Substitutions in a minibinder against PqqD

The target is coenzyme PQQ synthesis protein D (PqqD) from Pseudonocardiaceae.

Target sequence: MPGSGADPMVHPATVGETGDTKDEEPLPRRSVMMAITTAPGVTQRMLANGHLELTCRDTSRHIECEPVAAAMWIALKQHNGDIDRAAEVLSALWETDPEDTRYDLIALAGSLCSLGMAQED

Starting binder sequence: MADRFEFIEVEVDDEEGYLYLTVRDKKTGKIVTEQFPLSAPNWADIIYDENGEIDKRLKRRRQ

Computed backbone of the complex, before any changes:
């Protein structure tokens, strides 16, 4: 919602800091602090139907990532949890919009963190 | 992105250490096979069962 336009979409929360020019979205800082890793005590298993099964031993929580989400998680792990790098590689490979891909990776990582399957280092 | 790609199959090559994911890109109609190296320790476990054996449900890729 980030200031893609000057429309009445100002309802989203980020506009709380409004003292602004028309082109308000701050450039994202390169964040070396967003390394996503697998949480302790979580096991991972690829299933034949392409789902990735994650189980947290401490909470007994069990989830399955659908195949595209599984591929995104695997790519994120290949790039040491660096979301920006994984998005760059995946969007080039899949011919998708890099920002859409980055958003999907952030959403995946956030979901797994919320479920106790991943953590931000 | 999940809605754009349709899963076809997953295969493992435990000799060369790769996982292969094949999907269809619904937007273009192309079939894409992606190769993921299993060199990182934490995610190499995704192809082994509790006994350290390749999960028999996974298809092995032949070269």
């Amino acid at each position: 919602m980030p200031g893609s336009g000057a429309d009445p979409m100002v309802h989203p929360a980020t506009v709380g800091e409004t003292g602004d020019t028309k082109d308000e979205e701050p450039l994202p800082r390169r964040s070396v602090m967003m390394a996503i890793t697998t949480a302790p005590g979580v096991t991972q298993r690829m299933l034949a139907n392409g789902h990735l099964e994650l189980t947290c031993r401490d909470t007994s929580r069990h989830i399955e990532c659908e195949p595209v989400a599984a591929a995104m998680w695997i790519a994120l792990k290949q790039h040491n949890g660096d979301i920006d790098r994984a998005a760059e590689v995946l969007s080039a490979l899949w011919e998708t919009d890099p920002e859409d891909t980055r958003y999907d990776l952030i959403a995946l990582a956030g979901s797994l963190c919320s479920l106790g399957m991943a953590q931000e280092d | 992105m999940a809605d754009r790609f349709e899963f076809i199959e997953v295969e493992v090559d435990d000799e060369e250490g790769y996982l292969y994911l094949t999907v269809r890109d619904k937007k273009t109609g192309k079939i894409v096979t992606e190769q993921f190296p299993l060199s990182a320790p934490n995610w190499a476990d995704i192809i082994y069962d509790e006994n350290g054996e390749i999960d028999k449900r996974l298809k092995r890729r032949r070269q």

Every structure and outcome described here is a model's prediction, and none is an experimental result.

The first variant is Trp43Asp/Asp55Glu. Trp43, in the binder's helix, rests against target Ile74, Lys77 and Gln78, while binder loop residue Asp55 only grazes target Arg45. Predicted binding moves sharply downward, and the starting design remains the parent. The variant cannot be placed on the target with confidence. A carboxylate facing the nonpolar side chain of target Ile74 is a plausible cause, but the effects of the two substitutions cannot be separated.

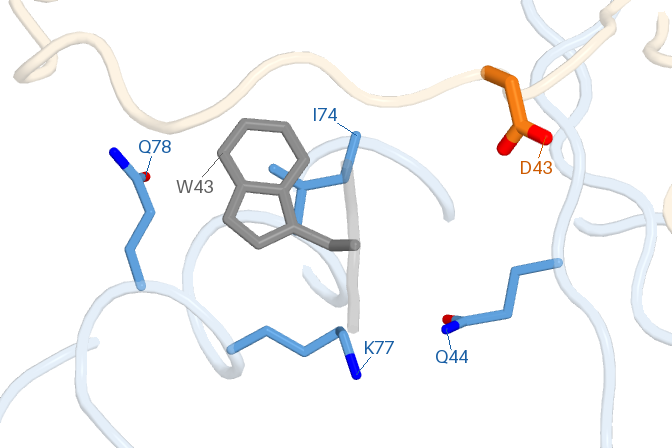
Trp43Asp laid onto the parent's pose, with the old side chain in gray, the new one in orange, and target Gln44, Ile74, Lys77 and Gln78 in blue. The close-ups each come from a single predicted structure, whose polar contacts are dashed; a bond that most other predictions lack is treated as absent in the text.

Phe36Asp changes a residue on the binder's third strand that covers target Ala71 and Ile74. If this substitution is made, binding is likely to be far poorer. No reliable bound arrangement emerges. This helical patch of the target is hydrophobic, so aspartate probably gives up the ring's packing and also pays to shed water without finding a partner for its charge.

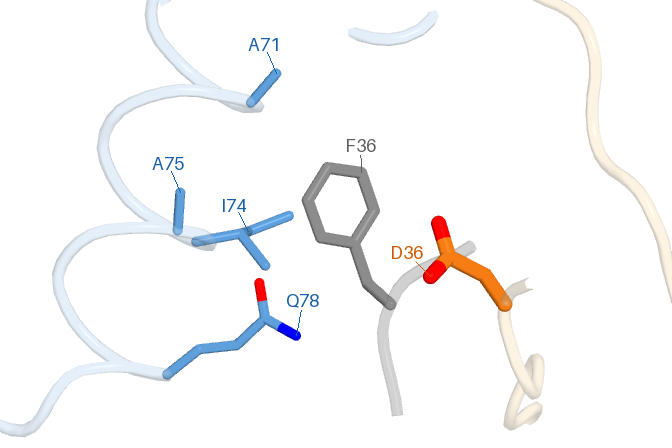
Phe36Asp laid onto the parent's pose, beside target Ala71, Ile74, Ala75 and Gln78.

Phe5Ile falls on the binder's first strand, where the phenylalanine touches target Val68, Trp94 and Thr96. The variant's predicted binding is diminished, and its position on the target becomes uncertain. Hydrophobicity alone seems insufficient here. Isoleucine is shorter and branches next to the backbone, so it may lack the reach or shape to lie against target Trp94.

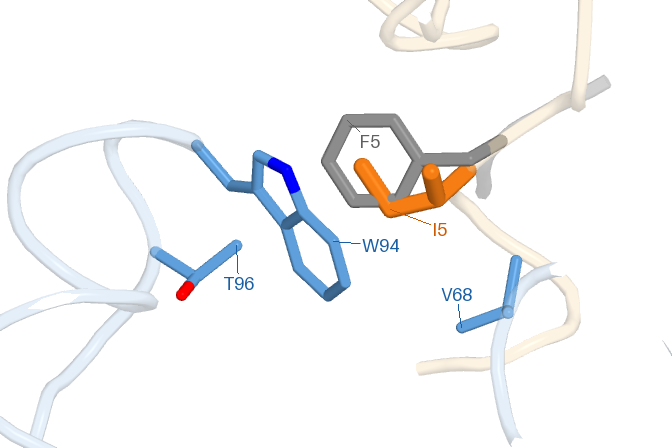
Phe5Ile with target Val68, Trp94 and Thr96.

Val23Phe alters a residue on the binder's second strand that has no consistent contact with the target. For this variant, computed affinity improves greatly, and it becomes the parent. The new ring lies against target Pro67, Val68 and Ala71, and elsewhere binder Glu50 gains a salt bridge to target Arg45. The likely reason is that phenylalanine spans a gap that valine leaves open, burying a nonpolar stretch of target helix.

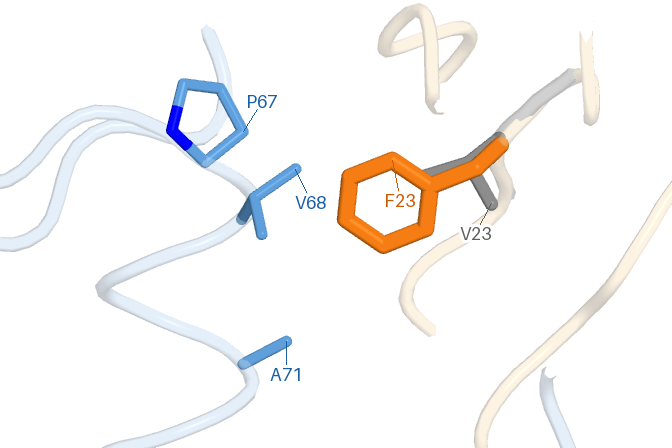
Val23Phe with target Pro67, Val68 and Ala71.

Phe7Glu replaces a ring on the binder's first strand that sits against target Asn49, Gly50 and Pro67. In silico, affinity declines steeply relative to the parent. The modelled complex is too uncertain to assign contacts. Glycine and proline offer a surface well suited to a flat ring, and glutamate probably covers it poorly, with no positive charge among these residues to compensate.

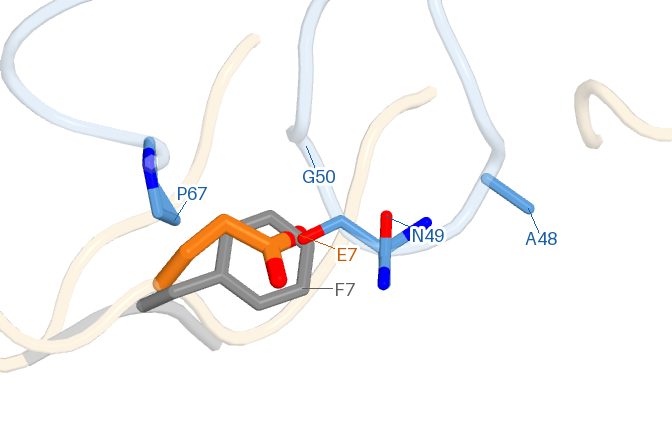
Phe7Glu with target Ala48, Asn49, Gly50 and Pro67.

Phe23Ile/Ile46Trp changes both the sheet and the helix of the binder. Phe23 contacts target Pro67, Val68 and Ala71. Ile46 contacts target Gln44, Met46, Leu52 and Ile74, and its backbone hydrogen-bonds to that of target Met46. Applied to the parent, the pair is predicted to disfavor binding. Binder Ile23 loses the ring's contacts and touches target Trp94 instead. Binder Trp46 keeps the backbone bond and reaches target Trp73 and Lys77, but stops packing against target Met46, while binder Trp43 parts from target Lys77. Uncovering the patch around target Pro67 could explain the decline, though the bulky tryptophan may share responsibility.

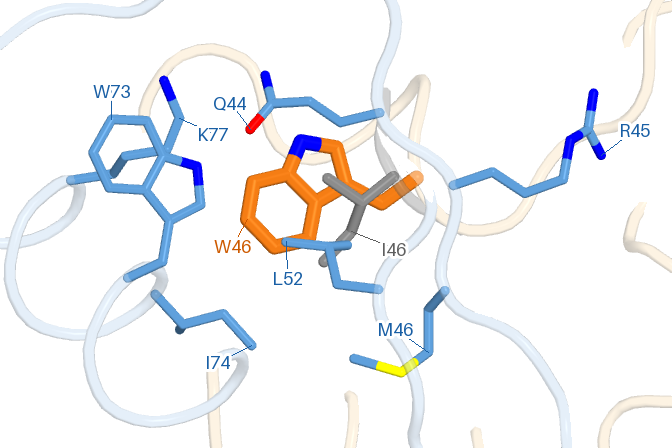
Ile46Trp among target Gln44, Met46, Leu52, Trp73, Ile74 and Lys77.

Ile46Leu changes the same binder helix position alone, again starting from contacts with target Gln44, Met46, Leu52 and Ile74. Predicted binding shows no clear movement in either direction, and the parent stays. Leucine retains the backbone bond and the packing against target Gln44 and Ile74, while binder Leu21 picks up target Met46. Binder Arg57 also comes near the like-charged target Arg45. Either aliphatic isomer appears adequate with the backbone pairing intact.

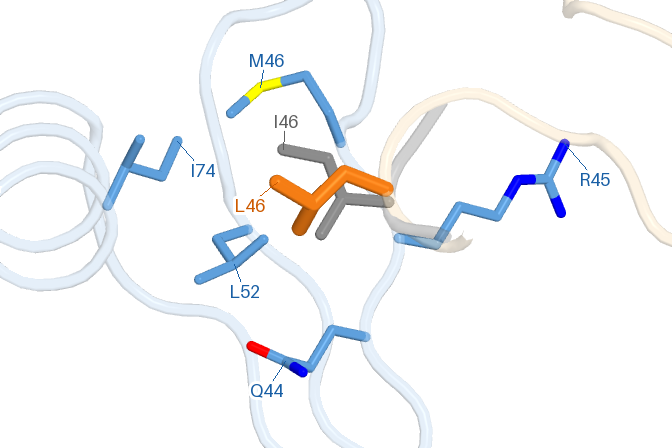
Ile46Leu with target Gln44, Arg45, Met46, Leu52 and Ile74.

Val32Phe enlarges a residue on the binder's third strand that touches target Leu93. With this substitution, binding is likely to be comparable, and it is not carried forward. The ring shifts to target Trp94, while binder Ile46 loses target Leu52 and Ile74 and binder Glu50 loses its salt bridge. The larger side chain seems to trade contacts without a net benefit.

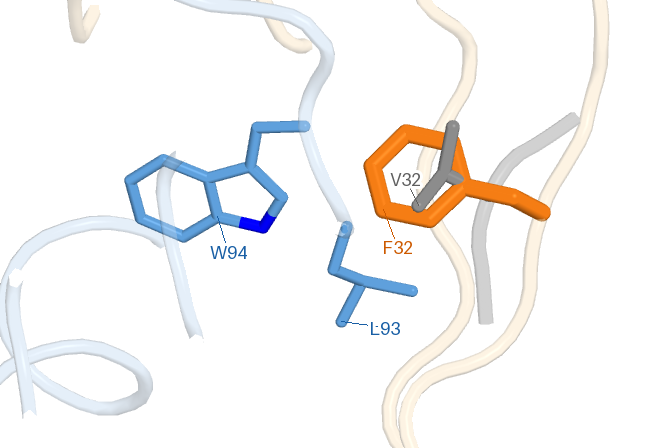
Val32Phe with target Leu93 and Trp94.

Phe23Asp/Leu58Lys acts on binder Phe23, which covers target Pro67, Val68 and Ala71, and on binder loop residue Leu58, which leans on target Met46 and Ala48. The variant's modelled binding is greatly diminished, with no trustworthy pose. Both substitutions put a charge where a hydrophobic side chain meets nonpolar target surface, so either or both could be responsible.

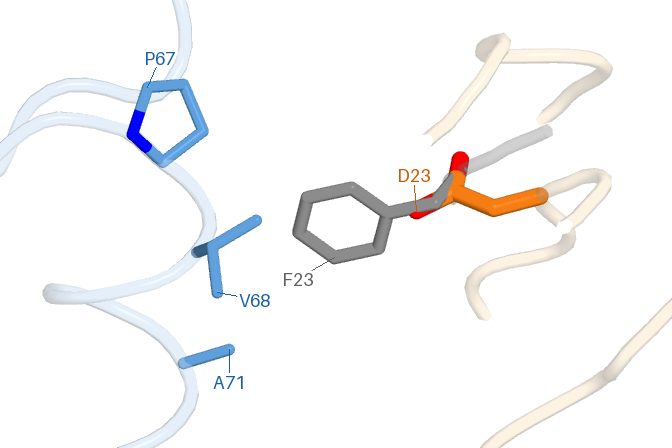
Phe23Asp laid onto the parent's pose, beside target Pro67, Val68 and Ala71.

Pro41Thr sits at the start of the binder's helix, where the proline makes no lasting contact with the target. For this variant, predicted affinity holds steady, and the parent is unchanged. Threonine does not engage the target either. Binder Leu21 gains target Met46, binder Asn42 loses a backbone hydrogen bond with target Lys77, and binder Ile46 loses some packing. The side chain at binder position 41 probably contributes little to the interface.

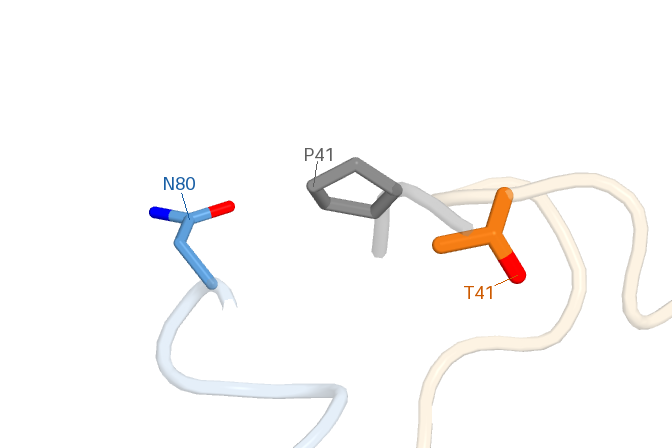
Pro41Thr with target Asn80.

Ala40Asn lengthens a residue in the loop before the binder's helix, where alanine just brushes target Gln78. In silico, affinity improves over the parent, and this variant takes its place. The asparagine packs against target Gln78 and hydrogen-bonds to it, and binder Asn42 now rests on target Lys77. A longer, polar side chain appears to suit this polar end of the target helix, enough to outweigh any repulsion as binder Arg57 approaches target Arg45.

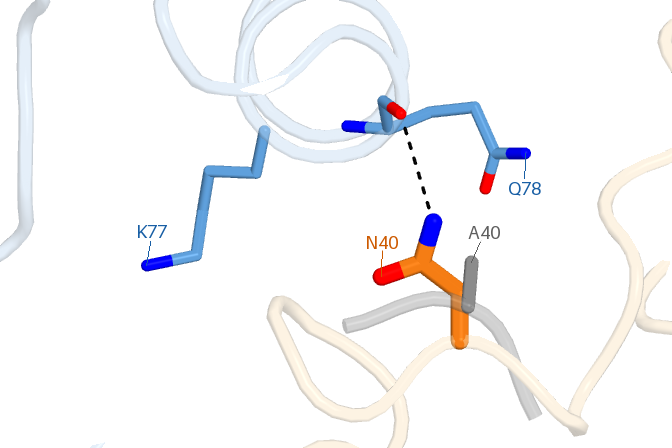
Ala40Asn with target Lys77 and Gln78.

Asp55Tyr replaces a binder loop residue that, in the current parent, forms a salt bridge with target Arg45. Applied to this parent, it strongly disfavors predicted binding. Tyrosine finds no stable contact. The backbone pairing also shifts: binder Ile46 loses its bond to target Met46 and its packing against target Arg45 and Met46, while binder Ile47 bonds to the backbone of target Gln44 and Met46. This slip along the target strand may matter more than the missing salt bridge itself.

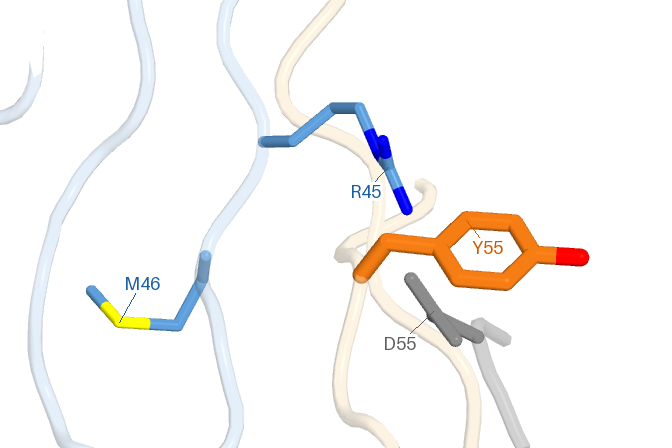
Asp55Tyr with the parent laid onto the variant's pose, beside target Arg45 and Met46.

Phe7Tyr adds a hydroxyl to the binder ring that lies on target Asn49, Gly50 and Pro67. Predicted binding moves neither up nor down appreciably, so phenylalanine stays. Tyrosine keeps the packing and adds hydrogen bonds to the backbone of target Ala48 and Gly50, which may merely replace bonds to water. Together with Phe7Glu, this suggests that the ring is what matters here.

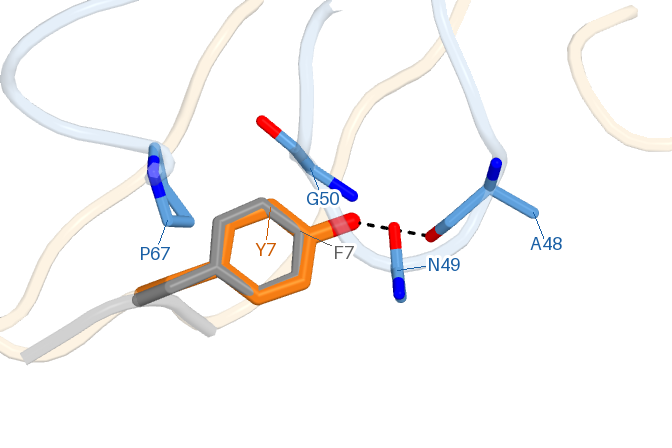
Phe7Tyr with target Ala48, Asn49, Gly50 and Pro67.

Val32Glu/Pro37Gln changes two residues of the binder's third strand, which touch target Leu93 and Gln78 respectively. If both substitutions are made, binding is likely to be poorer. The glutamate hardly reaches target Leu93, and the glutamine makes a backbone hydrogen bond with target Gln78. Binder Glu34 and Phe36 gain contacts with target Trp94 and Ala71 respectively, but binder Asn42 stops packing against target Lys77 and binder Asp55 loses its salt bridge. Reduced nonpolar contact or the loss of proline's rigidity could each account for the result.

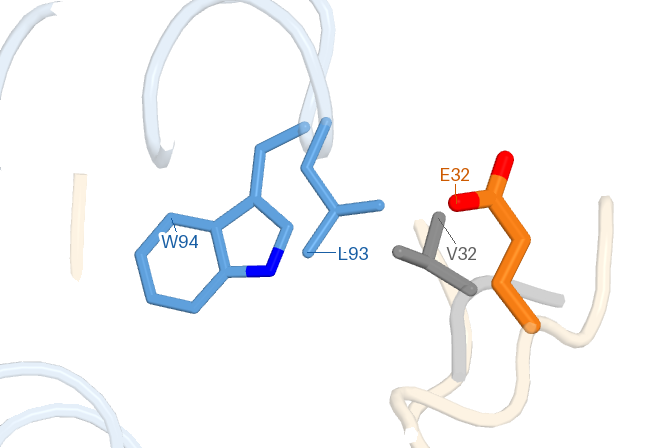
Val32Glu with target Leu93 and Trp94.

Trp43Val shrinks the binder helix residue that contacts target Ile74, Lys77 and Gln78 and hydrogen-bonds to the last of these. The variant's predicted binding is enhanced, and it becomes the parent. Valine touches only target Gln78. Binder Ile47 gains target Met46, but other contacts lapse, including the salt bridge from binder Asp55 to target Arg45. The contacts do not readily explain the gain. A compact, uncharged side chain may let the helix settle more comfortably, without the desolvation cost that aspartate would bring.

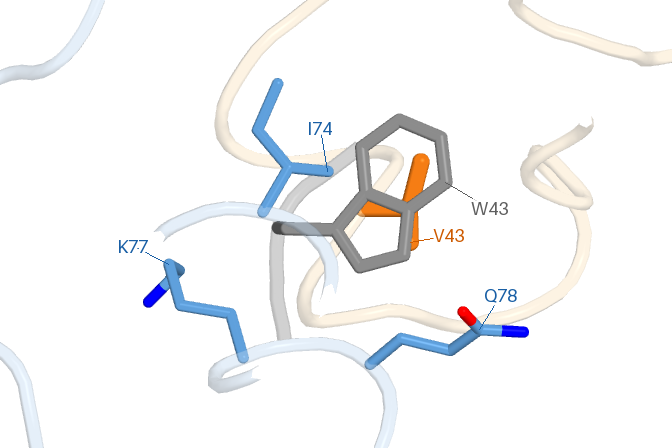
Trp43Val with target Ile74, Lys77 and Gln78.

Phe5Met returns to the binder's first strand, where the ring now contacts target Trp94 and Thr96. For this variant, computed affinity holds steady, and the parent is retained. Methionine keeps only the contact with target Trp94. Its long, flexible chain may follow the indole surface in a way that isoleucine cannot, although those two substitutions are made in different parents.

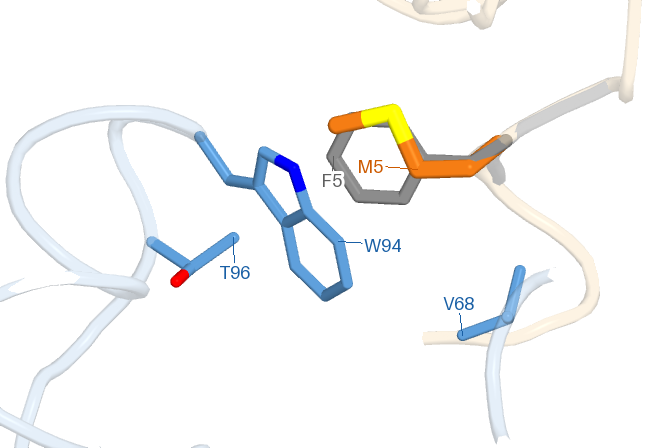
Phe5Met with target Val68, Trp94 and Thr96.

Glu34Leu/Asn40His pairs a change on the third strand with one in the following loop. Binder Glu34 lies against target Leu93 and Trp94, and binder Asn40 hydrogen-bonds to the backbone of target Gln78. In silico, affinity improves over the parent, and both substitutions are carried forward. Leucine keeps the same neighbors, while histidine keeps the backbone bond, packs against target Gln78 and adds a hydrogen bond to target Asn80. Binder Phe23 gains target Trp94, binder Val32 moves there from target Leu93, and binder Pro37 meets target Gln78. Removing a charge from a hydrophobic patch and extending the polar contacts are both plausible reasons, and neither is isolated.

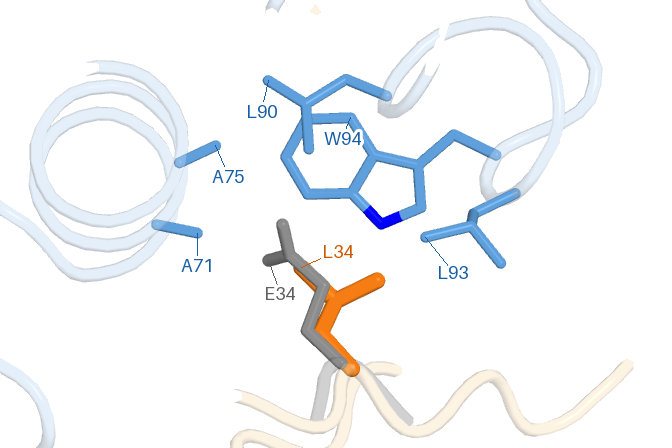
Glu34Leu with target Ala71, Ala75, Leu90, Leu93 and Trp94.

Phe23Tyr adds a hydroxyl to the binder ring that now touches target Pro67, Val68, Ala71 and Trp94. Applied to the parent, it is predicted to be binding-neutral, and phenylalanine stays. Tyrosine preserves all of that packing and adds a hydrogen bond to the backbone of target Pro67. As at binder position 7, the aromatic ring appears to supply the benefit.

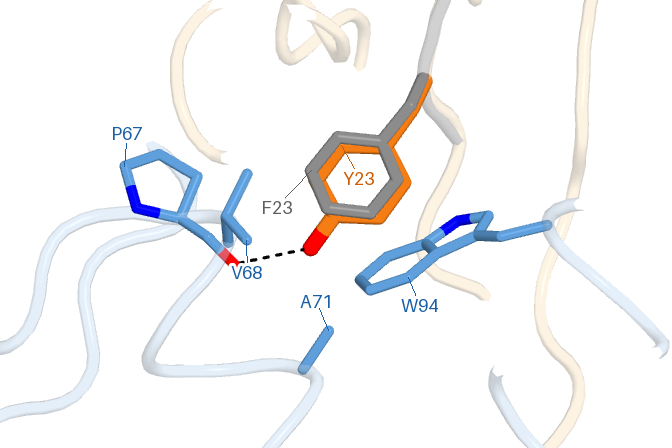
Phe23Tyr with target Pro67, Val68, Ala71 and Trp94.

The best design in the series is Val23Phe/Glu34Leu/Ala40His/Trp43Val relative to the start. Its predicted binding is far better than that of the starting design, and its interface is modelled with confidence.

Final binder sequence: MADRFEFIEVEVDDEEGYLYLTFRDKKTGKIVTLQFPLSHPNVADIIYDENGEIDKRLKRRRQ

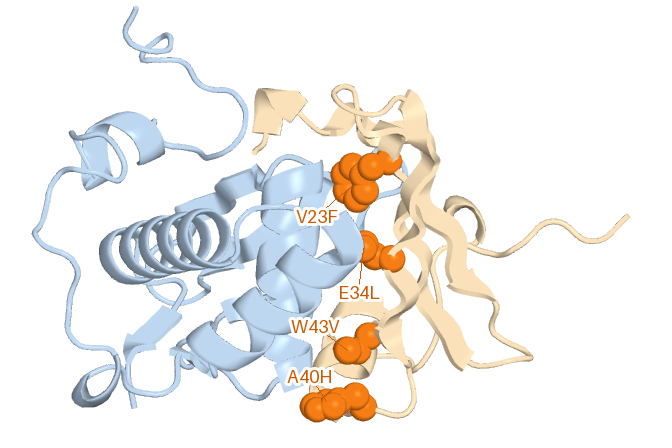
The final complex, with the target in pale blue, the binder in pale orange, and the side chains that differ from the start as orange spheres.

Against this target, the predictions favor a binder sheet that presents a hydrophobic face. The clearest gain comes from an aromatic ring at binder position 23, over target Pro67, Val68 and Ala71. Binder position 7 also favors a ring, against target Asn49, Gly50 and Pro67, and phenylalanine and tyrosine serve about equally at both sites. Phenylalanine suits binder position 36, beside target Ile74. Around target Leu93 and Trp94, the binder does well with phenylalanine or methionine at 5, valine or phenylalanine at 32, and leucine at 34, the last tested only alongside histidine at 40.

Beyond the sheet, the predictions favor a hydrogen-bonding side chain at binder position 40, facing target Gln78 and Asn80, and valine over tryptophan at binder position 43. Binder position 46 accepts isoleucine or leucine, with its backbone paired to target Met46. Aspartate is best retained at binder position 55, even though its salt bridge comes and goes.

The predictions disfavor acidic residues at binder positions 7 and 36, isoleucine at 5 and tyrosine at 55. Charges introduced at binder positions 23, 32, 43 and 58 are also suspect, as are isoleucine at 23 and tryptophan at 46, though that evidence comes only from paired substitutions. Covering the target's nonpolar patches with side chains of suitable reach is expected to help more than adding hydrogen bonds to rings that already pack well.